Client: The target is the response regulatory domain of PilR from Pseudomonas aeruginosa.

Target sequence: KALIVDDEPDIRELLEITLGRMKLDTRSARNVKEARELLAREPFDLCLTDMRLPDGSGLDLVQYIQQRHPQTPVAMITAYGSLDTAIQALKAGAFDFLTKPVDLGRLRELVATAL

Starting nanobody, numbered sequentially: QVQLQESGGGLVAAGGSLRLSCAASGNTDDIFVMGWYRQAPGKERELVASITLRGRAKYADSVKGRFTISRDNAKNTVYLAMASLKPEDTAVYYCAAITLQAFMLNVGRGIRYQYWGQGTQVTVSS

Predicted complex (target, then binder):
């Protein structure tokens, strides 16, 4: 089961379709608050989060997951592909980092590695 | 390799209705968004409506409340129901489609549809 966190509905739908074809159940959140609520209610085998969310940073969510749900691997997907952004994500505890535009083959490899 | 075939265009009086259809064939499993564009003489092609695989629709302001886009995934067909037609709706209407992969590659850059139909003429007489 995977948690998808992105404020764009088209991206959430696309990721749900892509992961569903890999036989993963998915739950989606539009922001940090919704993501934290879902994480408190049920376990996840993977979390994919965008860097920028309407109510905060995906980095805040990565830190929350590392503190409260350390068994849940987290990867970030972001429009910002700078080295500094990648270092911040990894230091916060993300196991991997993808920049947009995202190759779906690369995404599938990342997901397979996490599981 | 997706082929798109439009149908349903024609001449209609102002205030009338038309329903456009666009059938997709080929590798249709990867189609994520389908949409309708139109181009009037002397004008640039503009988005009319689009719809995702799970049915989320978007409309240009100029057609909201008059046009409805829908999609039948079993038939790989998208429809545009046009009501309360005006002479300014006169244009060639083009069906367009983009795949999951191409959509994700174009995030943040505006959607650039991969596949286009040949167009169907809609003429609204006053």

Consultant: Every structure, and every gain or loss in binding, is a computational estimate rather than a measurement.

Client: True or false: F32T+L105V boosts the binder's predicted affinity.

Consultant: False; predicted affinity drops sharply. The binder's Phe32, in CDR1, lies against the target's helical Asp10, Glu13, Leu14 and Ile17, while Leu105 in CDR3 meets target Pro101. Both replacements are smaller and may leave gaps, but the mutant has no reliable pose to confirm that.

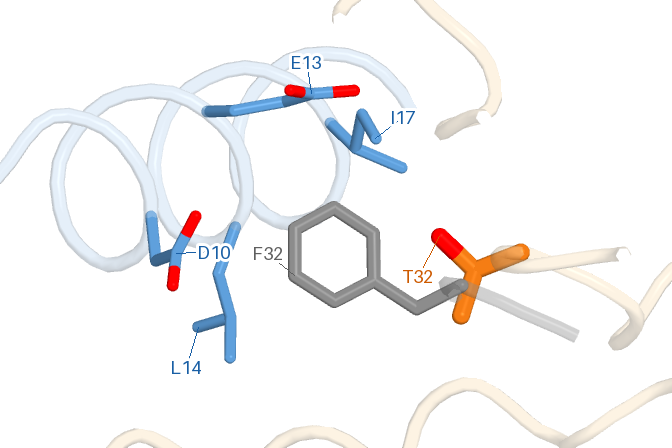
F32T beside target Asp10, Glu13, Leu14 and Ile17, with the old side chain gray, the new one orange and target residues blue. Here and below, any dashes link polar atoms that lie close in one sampled model; the description keeps to bonds found in a majority of the models.

Client: Is R54S+L105G a favourable change?

Consultant: No, it is predicted to be very unfavourable. The binder's Arg54, in CDR2, forms a salt bridge with target Glu16 and a backbone hydrogen bond to Glu13. The new contacts are uncertain, but serine lacks the charge for that bridge, and glycine offers target Pro101 no side chain.

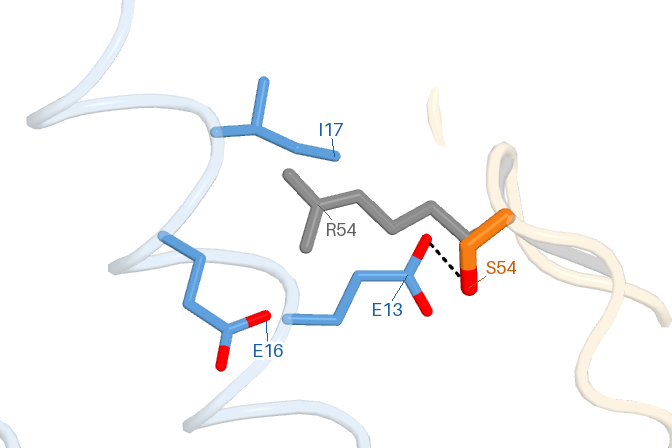
R54S with target Glu13, Glu16 and Ile17.

Client: With R56H+F103Y, is the complex more or less stable?

Consultant: Much less stable in the model, with no convincing placement. The binder's Arg56 pairs with target Asp10 and Glu13 and hydrogen-bonds to the Pro9 backbone; shorter, mostly neutral histidine probably cannot substitute. Tyrosine also adds a hydroxyl where binder Phe103 meets target Asp10 and Leu14. Either edit could be responsible.

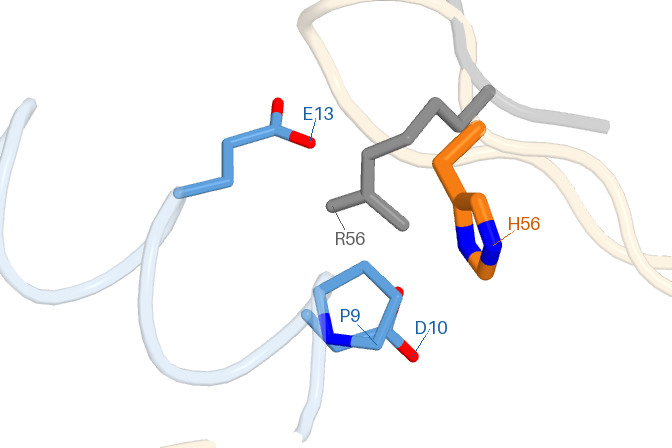
R56H with target Pro9, Asp10 and Glu13.

Client: Does F32V+T52R+M104R hold the target more firmly?

Consultant: No, far less firmly, the prediction says. The binder's Met104 nestles among target Ile11, Leu14, Val102 and Leu104, a greasy patch unlikely to welcome arginine. The mutant also gives up the Phe32 ring and the Thr52 side chain, which hydrogen-bonds to target Glu13. No dependable structure emerges to separate these effects.

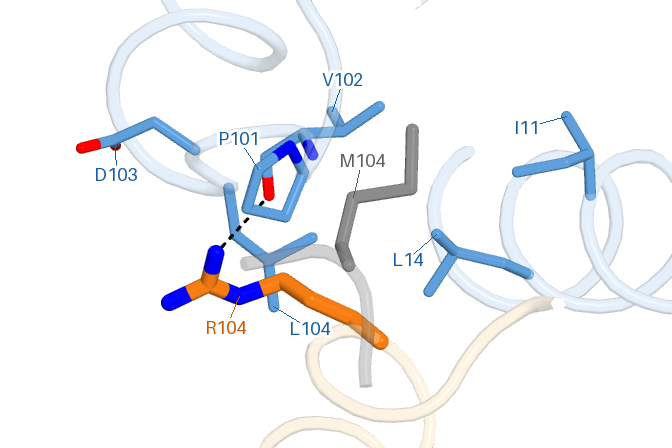
M104R amid target Ile11, Leu14, Val102 and Leu104.

Client: Does T99D+L100M make the binder less effective?

Consultant: No, it is predicted to bind more effectively, and it becomes the current lead. In CDR3, Met100 keeps leucine's contacts with target Leu14 and Ile17 and also reaches Thr18, perhaps because it is longer and more flexible. Neither Thr99 nor Asp99 consistently touches the target. The binder's Gln101 gains a hydrogen bond to the target's Val102 backbone and contact with Asp103, while binder Val107 leaves target Lys100. The edits share the credit.

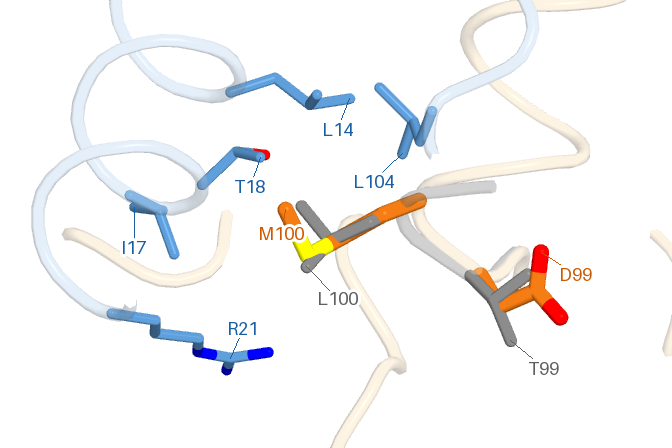
L100M and T99D with target Leu14, Ile17 and Thr18.

Client: True or false: adding D29L+K58N to the current lead raises affinity.

Consultant: False; computed affinity falls steeply, and the pose is unresolved. The binder's Lys58 forms a salt bridge with target Asp10, which neutral asparagine cannot reproduce. Binder Asp29 hydrogen-bonds to target Arg21 through its backbone, so any harm from leucine may be indirect, through loop shape or charge.

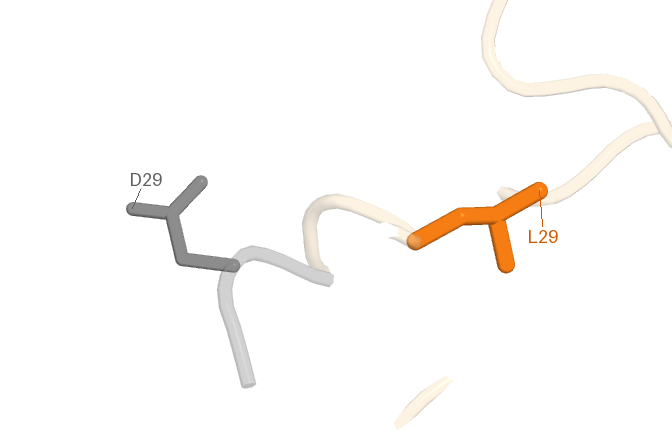
D29L overlaid on the earlier design's pose, with no target residue near enough to draw.

Client: Would you call F32W+L53P+R54V favourable?

Consultant: No, strongly unfavourable by prediction. The binder's Leu53 rests on target Ile17 and makes a backbone hydrogen bond to Glu13, but proline has no amide hydrogen to donate. Valine forfeits Arg54's bridge to target Glu16, and tryptophan may crowd Phe32's site. Without a trustworthy pose, these remain inferences.

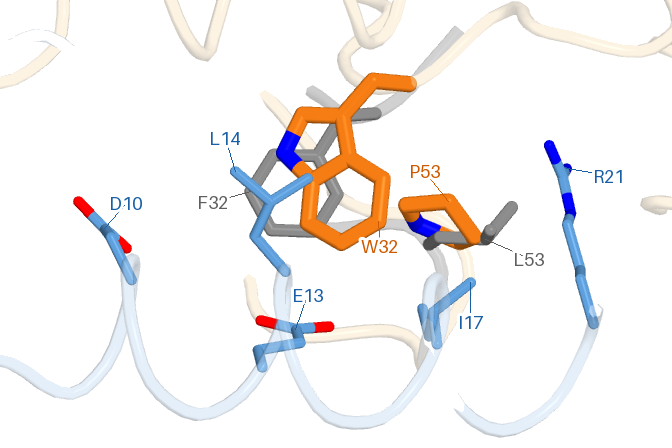
F32W and L53P with target Asp10, Glu13, Leu14 and Ile17.

Client: Does D30W+Q101I+R109I make the complex more or less stable?

Consultant: Far less stable, as modelled, and the new contacts are unclear. The binder's Asp30 pairs with target Arg21, and its Gln101 hydrogen-bonds to the backbone of target Val102 and Leu104. Tryptophan has no charge and isoleucine no polar group, so those links probably go. Binder Arg109 has no regular contact to lose.

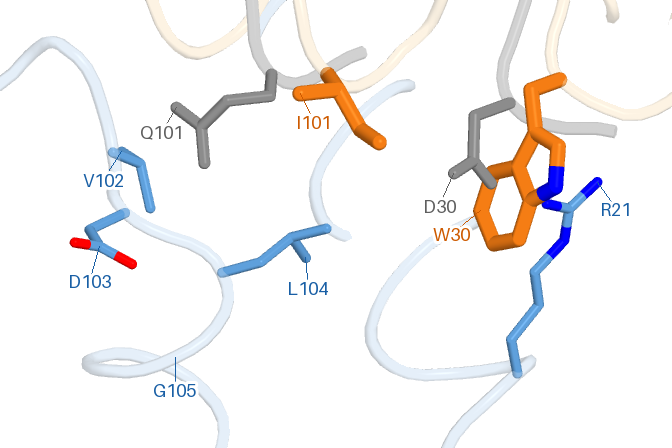
Q101I and D30W with target Arg21, Val102, Asp103 and Leu104.

Client: Is the grip firmer with T52K+R56Y?

Consultant: No, the expected grip is much weaker, with no credible docking. The binder's Thr52 and Arg56 both engage target Glu13. Lysine's charge looks suitable, but it may be too long for threonine's place, and tyrosine cannot make Arg56's salt bridges to target Asp10 and Glu13.

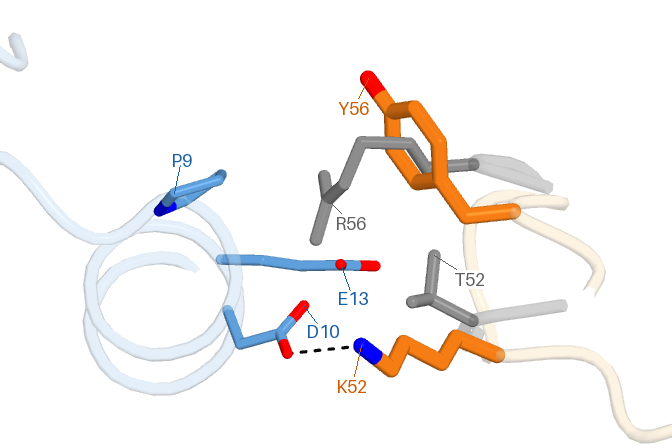
R56Y and T52K with target Pro9, Asp10 and Glu13.

Client: Is the binder less effective with F32V+L105D?

Consultant: Yes, predicted binding is far poorer. Valine probably covers less of the target helix than Phe32, and aspartate puts a charge where Leu105 meets the target's nonpolar Pro101. The model settles on no arrangement that shows which matters more.

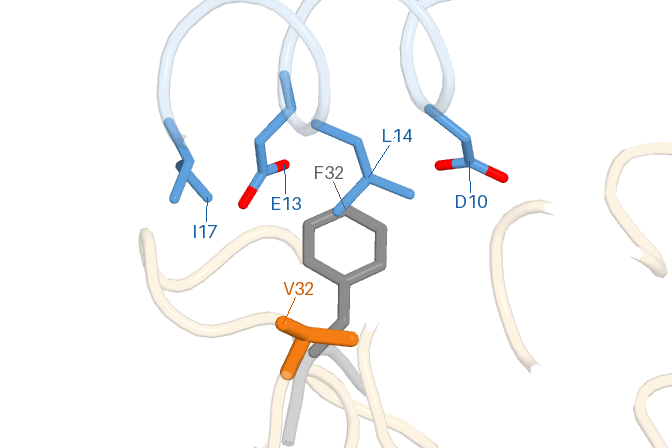
F32V facing target Asp10, Glu13, Leu14 and Ile17.

Client: True or false: T52L+R54Y+L105I improves affinity.

Consultant: False; modelled affinity goes down heavily, and the geometry is uncertain. Leucine lacks Thr52's hydroxyl for target Glu13, and tyrosine lacks Arg54's charge for Glu16. Isoleucine beside target Pro101 seems milder, though its effect is not isolated.

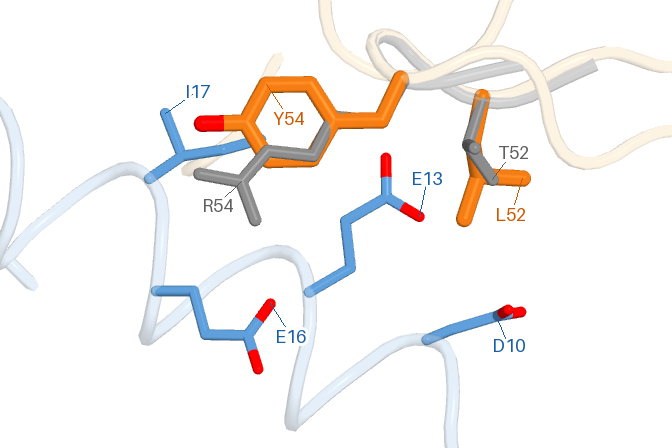
R54Y and T52L with target Asp10, Glu13, Glu16 and Ile17.

Client: Is L105Y+N106S+R112K favourable for binding?

Consultant: Yes, it is predicted to be favourable, and this mutant takes over as the current lead. The binder's Tyr105 touches target Pro101, just as leucine does. Binder positions 106 and 112 make no lasting target contact before or after. Aromatic rings often stack well on proline, but the contact partners are unchanged and do not explain the gain.

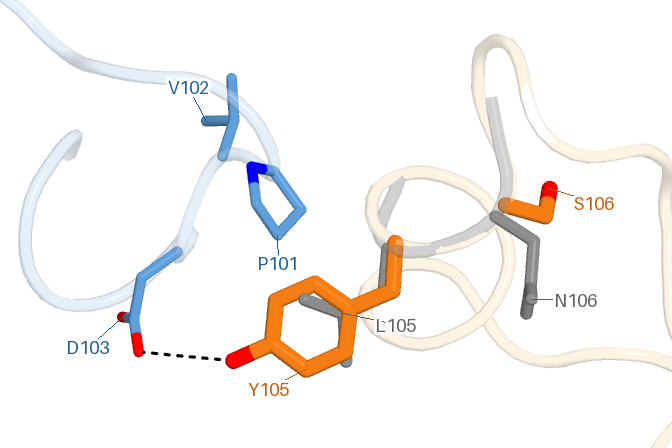
L105Y and N106S near target Pro101, Val102 and Asp103.

Client: If F32L+R109K goes in, is the complex more or less stable?

Consultant: Much less stable, by computation. Of Phe32's partners on the target, Leu32 keeps only Leu14, losing Asp10, Glu13 and Ile17. The binder's Phe103 also loses target Leu14, and its Met104 loses target Leu104. Arg109 only grazes target Tyr80 and Pro101, and lysine makes no consistent contact. The missing ring is the likelier cause, though both edits are present.

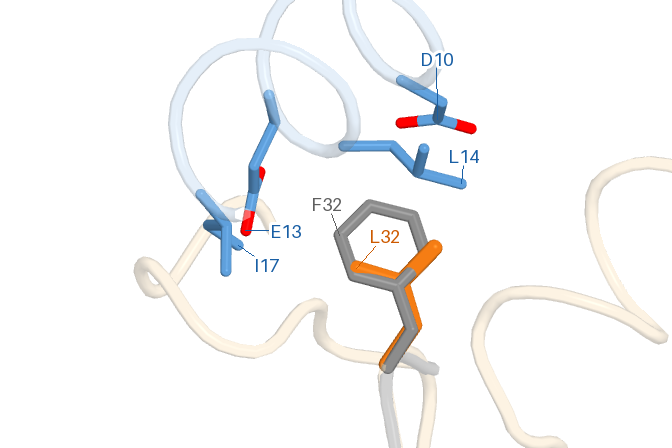
F32L with target Asp10, Glu13, Leu14 and Ile17.

Client: Does T52F+Q101E+Y105K hold on more firmly?

Consultant: No, far less firmly in the prediction. Phe52 trades threonine's hydrogen bond to target Glu13 for contact with Asp10. Glu101 keeps the bond to the target's Leu104 backbone but loses the one to Val102, and sits near target Asp103, where like charges probably repel. Lys105 still touches target Pro101. The binder's Val107 regains target Lys100, but Phe32 loses target Asp10 and Phe103 loses Ile11.

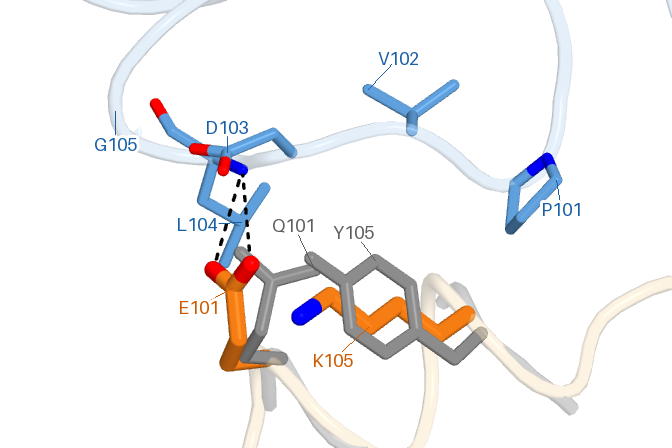
Q101E and Y105K with target Pro101, Val102, Asp103 and Leu104.

Client: Does Q101Y+Y105L leave the binder less effective?

Consultant: Yes, predicted binding is much weaker, with no secure pose. Leu105 already sits against target Pro101 in earlier leads, so suspicion falls more on Tyr101, whose bulky ring probably cannot copy glutamine's hydrogen bonds to the target backbone.

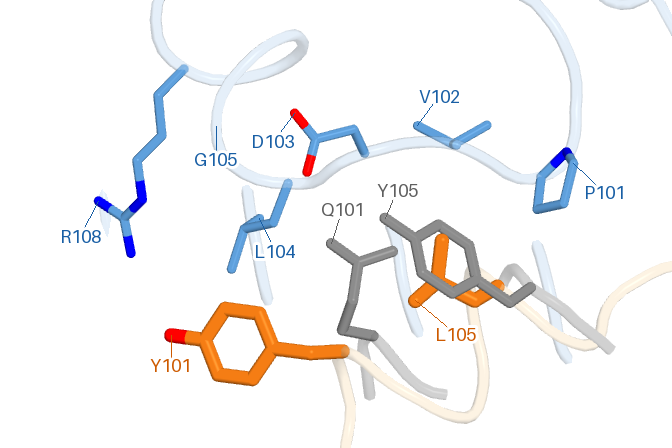
Q101Y and Y105L with target Pro101, Val102, Asp103 and Leu104.

Client: Which design is best overall?

Consultant: The one carrying T99D+L100M+L105Y+N106S+R112K. It is predicted to bind far better than the start, with moderate confidence in its interface.

Final sequence: QVQLQESGGGLVAAGGSLRLSCAASGNTDDIFVMGWYRQAPGKERELVASITLRGRAKYADSVKGRFTISRDNAKNTVYLAMASLKPEDTAVYYCAAIDMQAFMYSVGRGIKYQYWGQGTQVTVSS

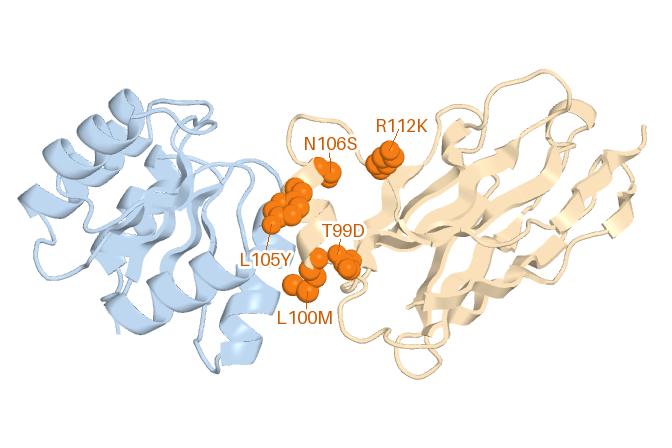
The whole final complex, with the target pale blue, the binder pale orange and side chains that differ from the start as orange spheres.

Client: What does this target want from a binder?

Consultant: The predictions favor charge pairing around a hydrophobic centre. The binder's Arg54, Arg56 and Lys58 supply positive charge to the target's Asp10, Glu13 and Glu16, with small, polar Thr52 bonding to Glu13. Binder Asp30 supplies negative charge to target Arg21.

In the centre, they favor binder Phe32, Met100, Phe103 and Met104 covering target Ile11, Leu14 and Ile17. Next to these, neutral Gln101 bonds to the backbone of target Val102 and Leu104, and Tyr105 rests on target Pro101.

They argue against resizing Phe32, enlarging Thr52, removing CDR2's positive charges, charging the hydrophobic centre, or making binder position 101 acidic or hydrophobic. Since every mutant combines edits, these preferences for individual positions are inferences.